A lone tryptophan sits among the hydrophobic and charged side chains of a mostly helical site on the target, a bacterial RNA polymerase sigma factor. The binder is a 90-residue helical minibinder. Every structure and binding effect described here is computed, not measured.

Target: MNERYIEFSNDKLMELAKNNDLQAFKALVERNGKKAYLLALKLVGDPADAQDISQEAFIRVYNSRKRYDEKKPFFSWFYTILSNLAKNHLKKGKVRLRYRRRTRDEREAVGADFAVSPEYILESNRIKERVWKAIEKLPFEQKEIIVLRHFEDLSYEKIAESIGIPLGSVMSRLYYARKKLKEILGSESE

Starting binder: MSEKRERKFDELFKMLENKLEEIKKAREEGADLRILSKLANDLNVKLIGIIIVFDGEGKEVAESLKDLKRRIKALKDEVEEEMKRVKRRR

The two are predicted to dock like this:
Amino acid sequence: MNERYIEFSNDKLMELAKNNDLQAFKALVERNGKKAYLLALKLVGDPADAQDISQEAFIRVYNSRKRYDEKKPFFSWFYTILSNLAKNHLKKGKVRLRYRRRTRDEREAVGADFAVSPEYILESNRIKERVWKAIEKLPFEQKEIIVLRHFEDLSYEKIAESIGIPLGSVMSRLYYARKKLKEILGSESE
Amino acid sequence: MSEKRERKFDELFKMLENKLEEIKKAREEGADLRILSKLANDLNVKLIGIIIVFDGEGKEVAESLKDLKRRIKALKDEVEEEMKRVKRRR
């Protein structure tokens, strides 16, 4: 392994890739590939589609590398590319059945391999399913901000930069997204 | 918050705490790091649901949930860091 790249930030790797350092780009993809896949999966809900979207995102990063603004974080630029691919994919209407099956499979595999009480496993799995089902009912812009804030743990400022809206708009959109989720989860808990 | 809703919060919170401790114990016993990572991520999803459902229910509820999220995130980060160290070895 080339130790030179291990110590570099994603921003530095992208800066090098912008200047045609192919090995820096490969290191960037290797470091971030799984993270990008999981982020896409949260947005589109289907493993095969998430794989395609994350791979296409990196192809576009490479092909557009000269347009990377070194004064801005790599994540913000990458997220713009990834989110546009995810949004366009969802407009084609191919999403929720496969995500639900995959999420259930992951939950069941974990439960089957880990010694916990059957009642605990069943109740725990229902909550996860309900949370994801509720998130899938959100319009993309609300789903996106829930994912960035609660799953990716981005600050309000980093969210604003990543999706290109003012900070106050992040706060209000998050408020309404959480409110809608609360309504959905509350009605299903009855 | 109604009495029924308060009992539901207590049950869900206790369930998540118990699960967190089970994951920590499994880690001490040498469980597969990929399985532990999946368990911690699943626990985080459930916590997010509880945070949203019980939003606005008072400072003590909010602080309890914030503390549990911090504890789960710490476990996730520790497991991920350990996986990176294992991956770097020959």
């Amino acid at each position: 392994m080339n130790e030179r790249y291990i110590e570099f930030s994603n921003d530095k790797l992208m800066e090098l890739a912008k200047n045609n350092d192919l090995q820096a780009f490969k290191a960037l993809v290797e470091r971030n590939g799984k993270k990008a896949y999981l982020l896409a999966l949260k947005l589109v809900g289907d493993p095969a589609d998430a794989q395609d979207i994350s791979q296409e995102a990196f192809i576009r990063v490479y092909n557009s590398r000269k347009r990377y603004d070194e004064k801005k974080p790599f994540f913000s630029w990458f997220y713009t590319i990834l989110s546009n691919l995810a949004k366009n994919h969802l407009k084609k209407g191919k999403v929720r059945l496969r995500y639900r099956r995959r999420t259930r499979d992951e939950r069941e595999a974990v439960g089957a391999d880990f010694a916990v009480s059957p009642e605990y496993i069943l109740e725990s799995n229902r909550i996860k399913e309900r949370v994801w089902k509720a998130i899938e009912k959100l319009p993309f812009e609300q789903k996106e901000i829930i994912v960035l804030r609660h799953f990716e743990d981005l600050s309000y400022e980093k969210i604003a930069e990543s999706i290109g809206i003012p900070l106050g708009s992040v706060m209000s959109r998050l408020y309404y997204a959480r409110k809608k989720l609360k309504e959905i989860l509350g009605s299903e808990s009855e | 918050m109604s009495e029924k809703r308060e009992r539901k919060f207590d049950e869900l919170f206790k369930m998540l705490e118990n699960k967190l401790e089970e994951i920590k114990k499994a880690r001490e016993e040498g469980a597969d790091l990929r399985i532990l990572s999946k368990l911690a991520n699943d626990l985080n999803v459930k916590l997010i649901g509880i945070i949203i459902v019980f939003d606005g229910e008072g400072k003590e509820v909010a602080e309890s949930l914030k503390d549990l999220k911090r504890r789960i995130k710490a476990l996730k980060d520790e497991v991920e860091e350990e996986m990176k160290r294992v991956k770097r070895r020959r």

The start is the first incumbent, the design each variant must beat. Its helix 2 lays V45 against target K128, V131 and W132, I48 against target H150 and F151, and I52 against target R178, L181, K182 and L185. All swaps are in the binder.

The first variant, I35S, changes a helix 2 residue with no steady target contact. It is predicted to underperform the incumbent. Serine makes no steady contact either, but the binder shifts, bringing its D42 near the like-charged target E123 and taking its I52 off target R178. The effect seems indirect, and the swap is dropped.

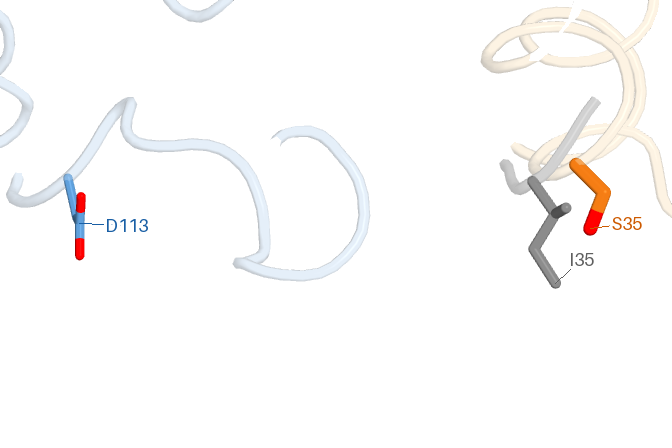
I35S near target D113, with the old side chain gray, the new one orange and target residues blue. The close-ups each come from a single predicted structure, whose polar contacts are dashed; a bond that most other predictions lack is treated as absent in the text.

M15Q changes a helix 1 residue that grazes target I127, and V53R a helix 2 residue resting on target L185. Together they produce looser predicted binding. The pose moves and Q15 finds no steady partner. R53 keeps L185 but lies near target R130, so repulsion may contribute. Neither is kept.

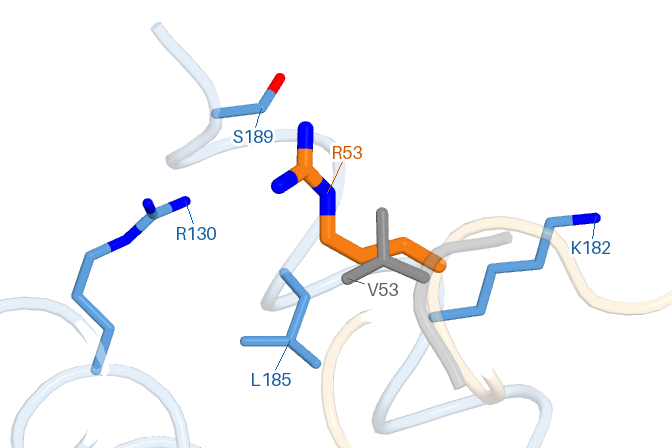
V53R with target R130, K182, L185 and S189.

K19E alters a helix 1 lysine that brushes target Y120, and L39V a helix 2 leucine with no lasting contact. Carrying both, the binder is about unchanged in predicted binding. E19 hydrogen-bonds to target S124, while V39 and I35 reach target F114. These contacts bring no clear advantage, so the incumbent stays.

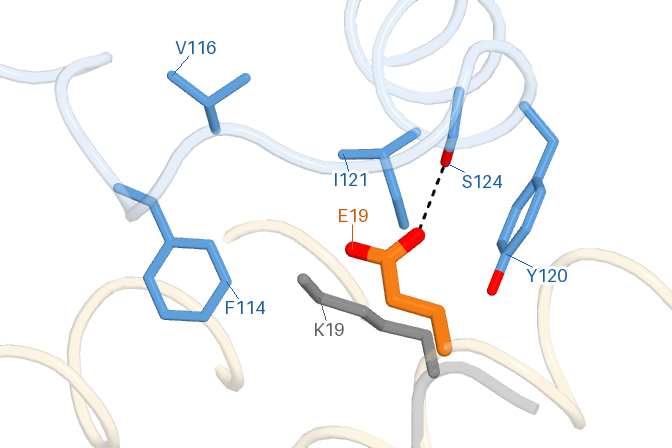
K19E with target F114, V116, Y120, I121 and S124.

K19Y revisits that lysine, alongside D42W in helix 2, where the aspartate lies against target K128 and forms a salt bridge with it. After these swaps, a large loss in affinity is expected. No reliable pose emerges. Trading a charge pair for a bulky indole is a plausible cause, though the tyrosine may share the blame. Both are dropped.

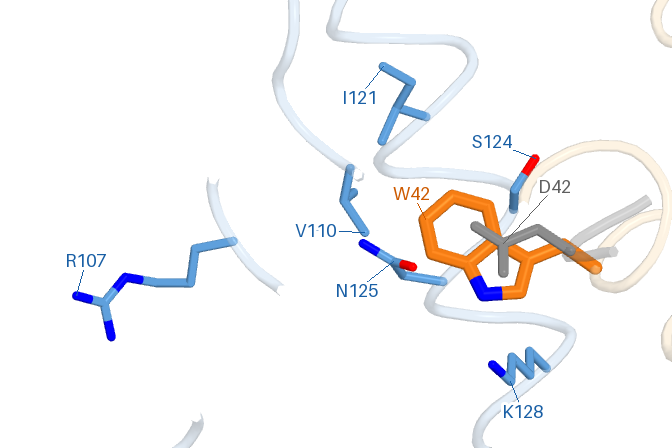
D42W with target R107, V110, I121, S124, N125 and K128.

Next come K8R and L12M in helix 1, where K8 forms a salt bridge with target E123 and L12 grazes the same residue. Predicted call: little effect on binding. Arginine preserves the bridge and methionine has no steady contact, as might be expected of conservative swaps. The incumbent stays.

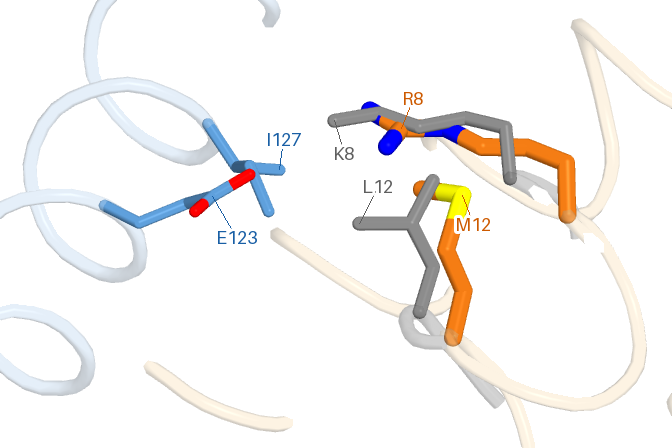
K8R and L12M with target E123 and I127.

M15R replaces the methionine near target I127, and I48N the helix 2 isoleucine lying on target H150 and F151. This variant is predicted to underperform the incumbent by a wide margin, and cannot be placed with confidence. A polar amide probably suits those rings poorly, but the arginine's effect cannot be separated out. Neither is kept.

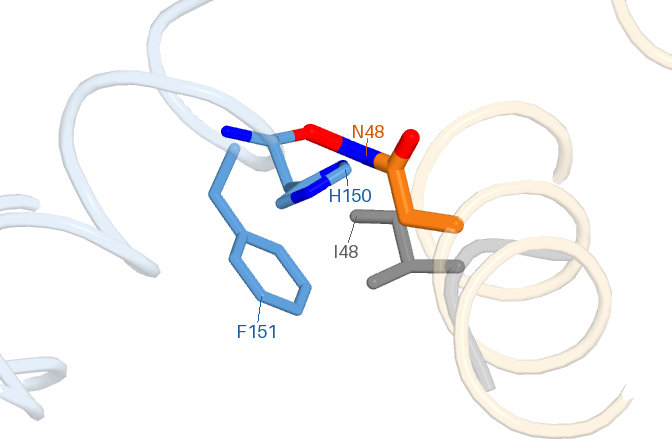
I48N with target H150 and F151.

K46V shortens a helix 2 lysine lying across target S124, I127 and K128. Compared with the incumbent, it produces tighter predicted binding. Valine retains I127 and K128. The pose shifts so that binder A31 and I35 meet target F114 and binder K38 meets target R107, while I52 leaves target R178. Removing a positive charge beside K128 while keeping hydrophobic contact probably helps. K46V joins the incumbent.

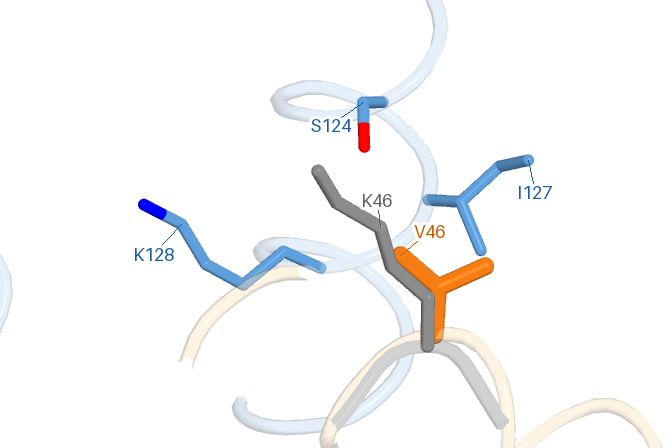
K46V with target S124, I127 and K128.

K69V replaces a helix 3 lysine that hydrogen-bonds to the backbone of target H150 and pairs with target D153. Carrying it, the binder is severely impaired in predicted binding. Valine makes no steady contact, and binder A31 and L39 lose target F114. The lysine's reach and charge appear to anchor helix 3, so K69 stays.

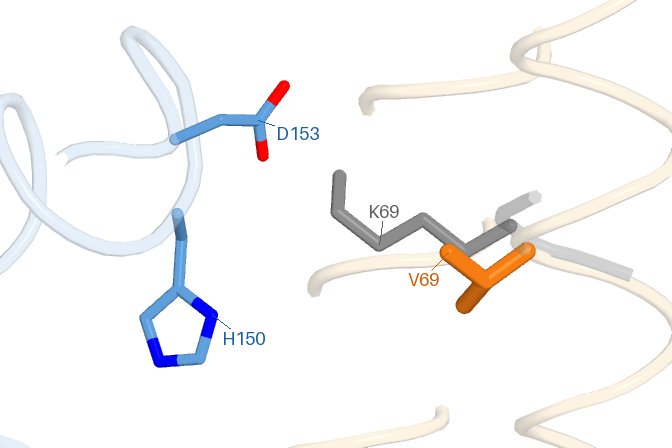
K69V with target H150 and D153.

V45T puts a hydroxyl in place of a methyl on the helix 2 residue facing target K128, V131 and W132. After this swap, the model shows a gain in affinity. Threonine keeps those partners and adds target F151, although binder A31 and I35 leave target F114. A compact, partly polar side chain may suit this mixed surface, but the contacts alone do not settle why. T45 carries forward.

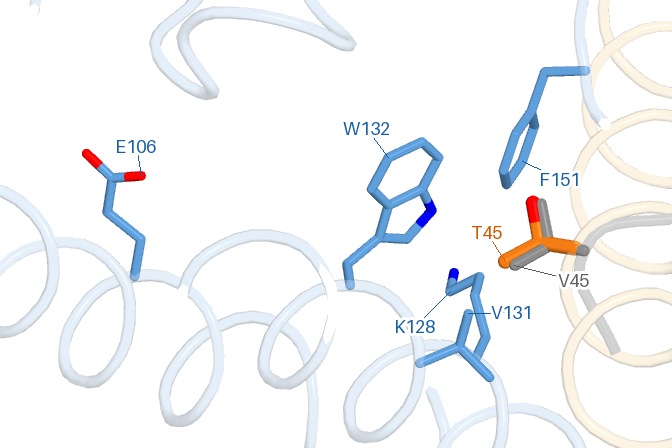
V45T with target E106, K128, V131, W132 and F151.

Next is D42N, at the aspartate paired with target K128. Predicted call: reduces binding. Asparagine still lies against K128, but the salt bridge is gone and the pose moves. Since size hardly changes, the negative charge is probably what matters. D42 stays.

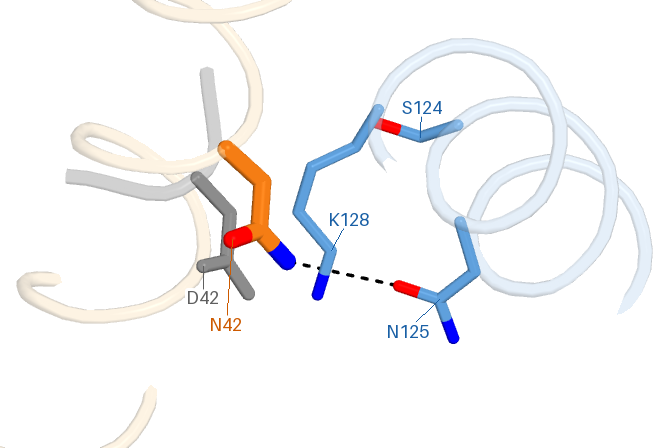
D42N with target S124, N125 and K128.

T45Q lengthens the residue on target K128, V131, W132 and F151, and I48M changes its neighbour on target H150 and F151. The variant is predicted to underperform the incumbent. M48 keeps both rings, but Q45 only skims F151. In the shifted pose, binder D42 no longer rests on target K128, nor V46 on target I127. Glutamine may be too long here, though it is not tested alone. Both are dropped.

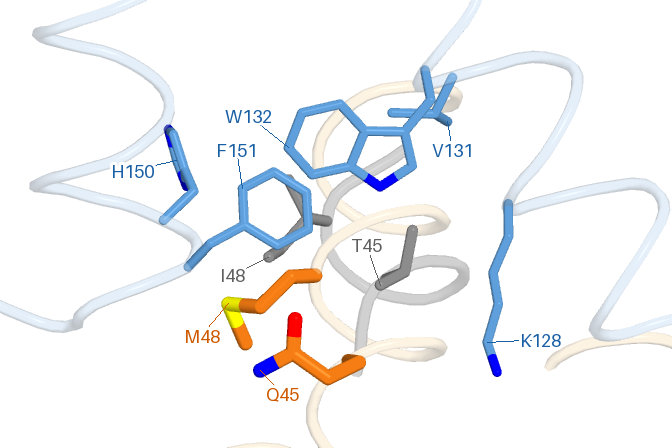
T45Q and I48M with target K128, V131, W132, H150 and F151.

L12R changes a helix 1 leucine that brushes target E123 and I127, while T45L enlarges the threonine beside target W132. The pair produces much looser predicted binding. L45 keeps all the threonine's partners, and R12 forms a salt bridge with E123 but sits near target R126 and R130. Repulsion there, a poorer fit at 45, or both could be responsible. Neither is kept.

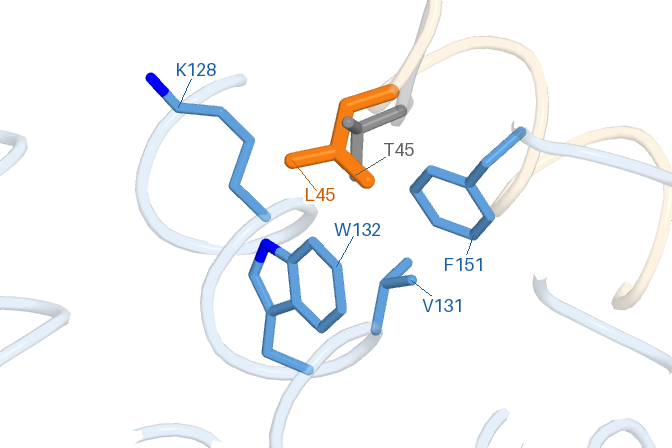
T45L with target K128, V131, W132 and F151.

K19L replaces a lysine that now makes a backbone hydrogen bond with target Y120, and K84E reverses a helix 3 charge near target K35. Carrying both, the binder is improved in predicted binding. L19 settles on target Y120 and I121. Binder N18 hydrogen-bonds to Y120, and binder E22 touches target V116 and hydrogen-bonds to the backbone of target S117. E84 has no steady contact. Closer helix 1 packing and relief of repulsion could each contribute, and both swaps enter the incumbent.

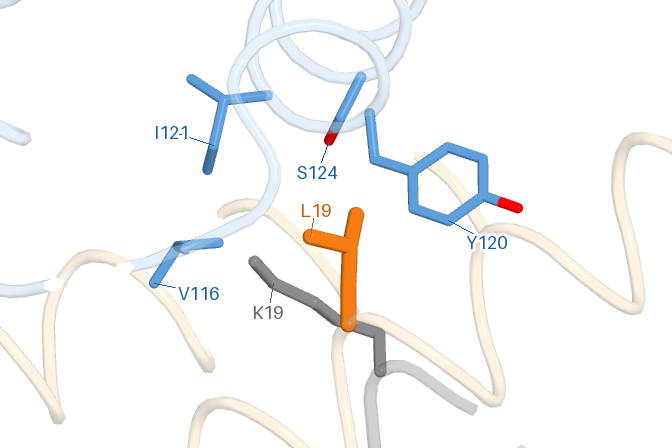
K19L with target V116, Y120, I121 and S124.

M15G removes a side chain that by now spans target Y120, E123 and S124. After this swap, a loss in affinity is expected. Glycine scarcely reaches Y120, and binder L19 loses target I121. Lost packing is the likely cause, perhaps compounded by glycine's tendency to loosen helices. M15 stays.

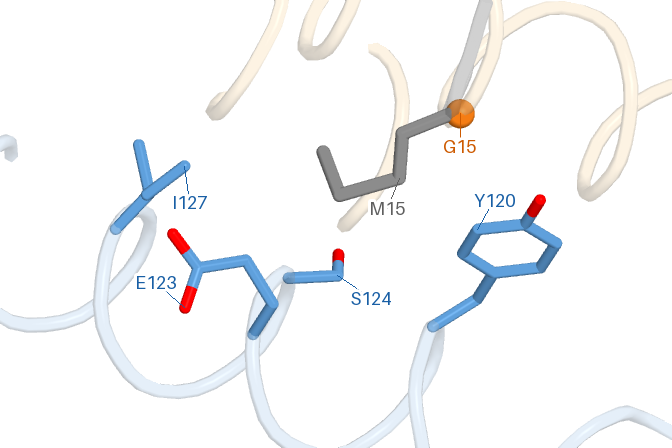
M15G with target Y120, E123, S124 and I127.

Next is I52P, at the helix 2 residue resting on target L181 and K182. Predicted call: sharply reduces binding. Proline keeps both partners, yet farther away binder L19 loses target I121 and L39 loses target V110. Lacking a backbone NH, proline may distort the helix. I52 stays.

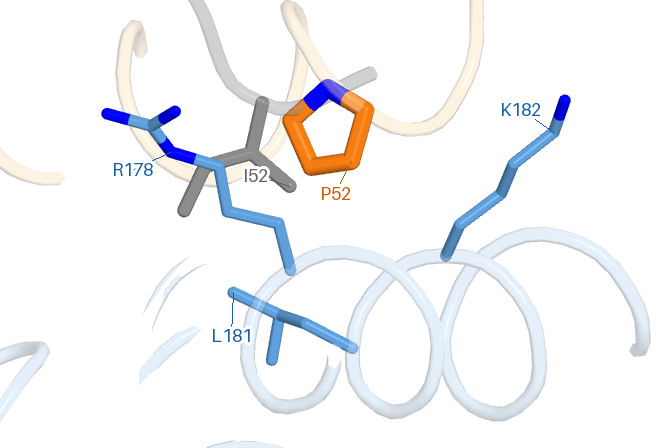
I52P with target R178, L181 and K182.

L39A trims a leucine now lying on target V110 and F114, and V46M lengthens the valine on target S124, I127 and K128. This variant is predicted to underperform the incumbent. M46 retains its partners, but A39 touches nothing steadily, and binder L19 slips off target Y120. Lost loop contact is a plausible cause, though methionine could also be displacing helix 1. Both are dropped.

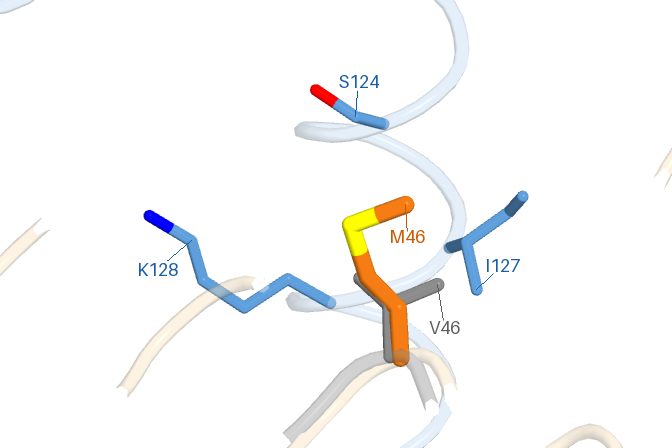
V46M with target S124, I127 and K128.

L12F enlarges a leucine that grazes target I127, and M15K puts a charge on the residue covering target Y120, E123 and S124. Together they produce looser predicted binding. F12 lies on I127 and K15 pairs with E123, but the methionine's packing disappears, as does binder L19's contact with target I121. The new contacts apparently fail to compensate, and the incumbent stays.

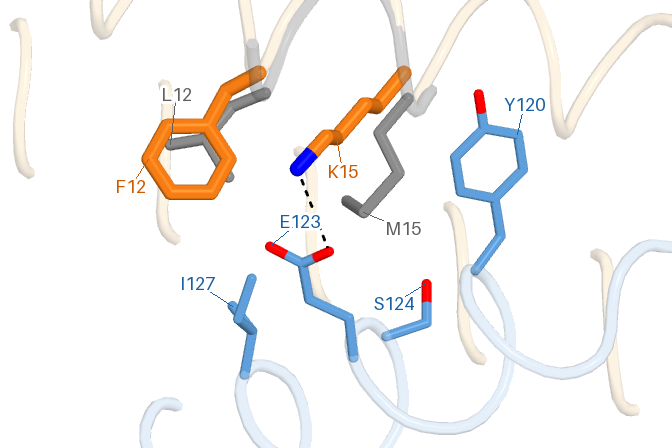
M15K and L12F with target Y120, E123, S124 and I127.

The best design carries K19L, V45T, K46V and K84E. It is predicted to bind far better than the start, with a confidently modelled interface.

Final binder: MSEKRERKFDELFKMLENLLEEIKKAREEGADLRILSKLANDLNTVLIGIIIVFDGEGKEVAESLKDLKRRIKALKDEVEEEMERVKRRR

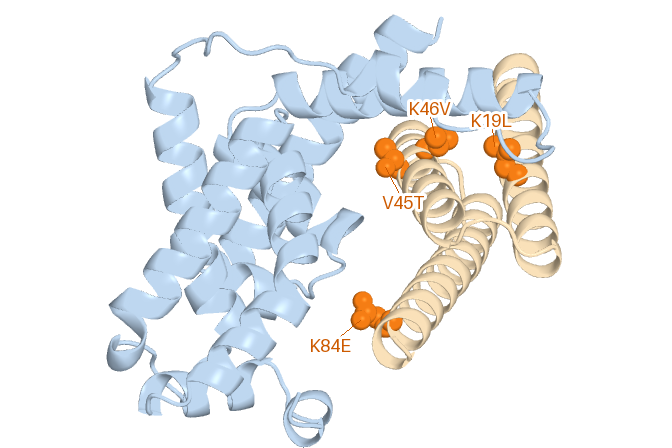
The final complex, with the target pale blue, the binder pale orange and side chains that differ from the start as orange spheres.

Against this target, the predictions favor an unbroken helix 2 with compact, branched side chains at its centre: threonine at 45 beside target V131, W132 and F151, and valine at 46 on target I127 and K128. Isoleucines at 48 and 52 cover target H150 and F151 and target L181 and K182. Two charges are worth keeping, binder D42 for target K128 and binder K69 for target D153 and the H150 backbone. Hydrophobic M15 and L19 appear to suit the surface around target Y120, and L39 the loop bearing target V110 and F114, although the evidence at 19 and 39 comes from paired swaps.

The predictions disfavor glycine at 15, proline at 52, serine at 35 and loss of either key charge. More tentatively, they argue against longer side chains at 45, a polar residue at 48 and added positive charge near target R126 and R130.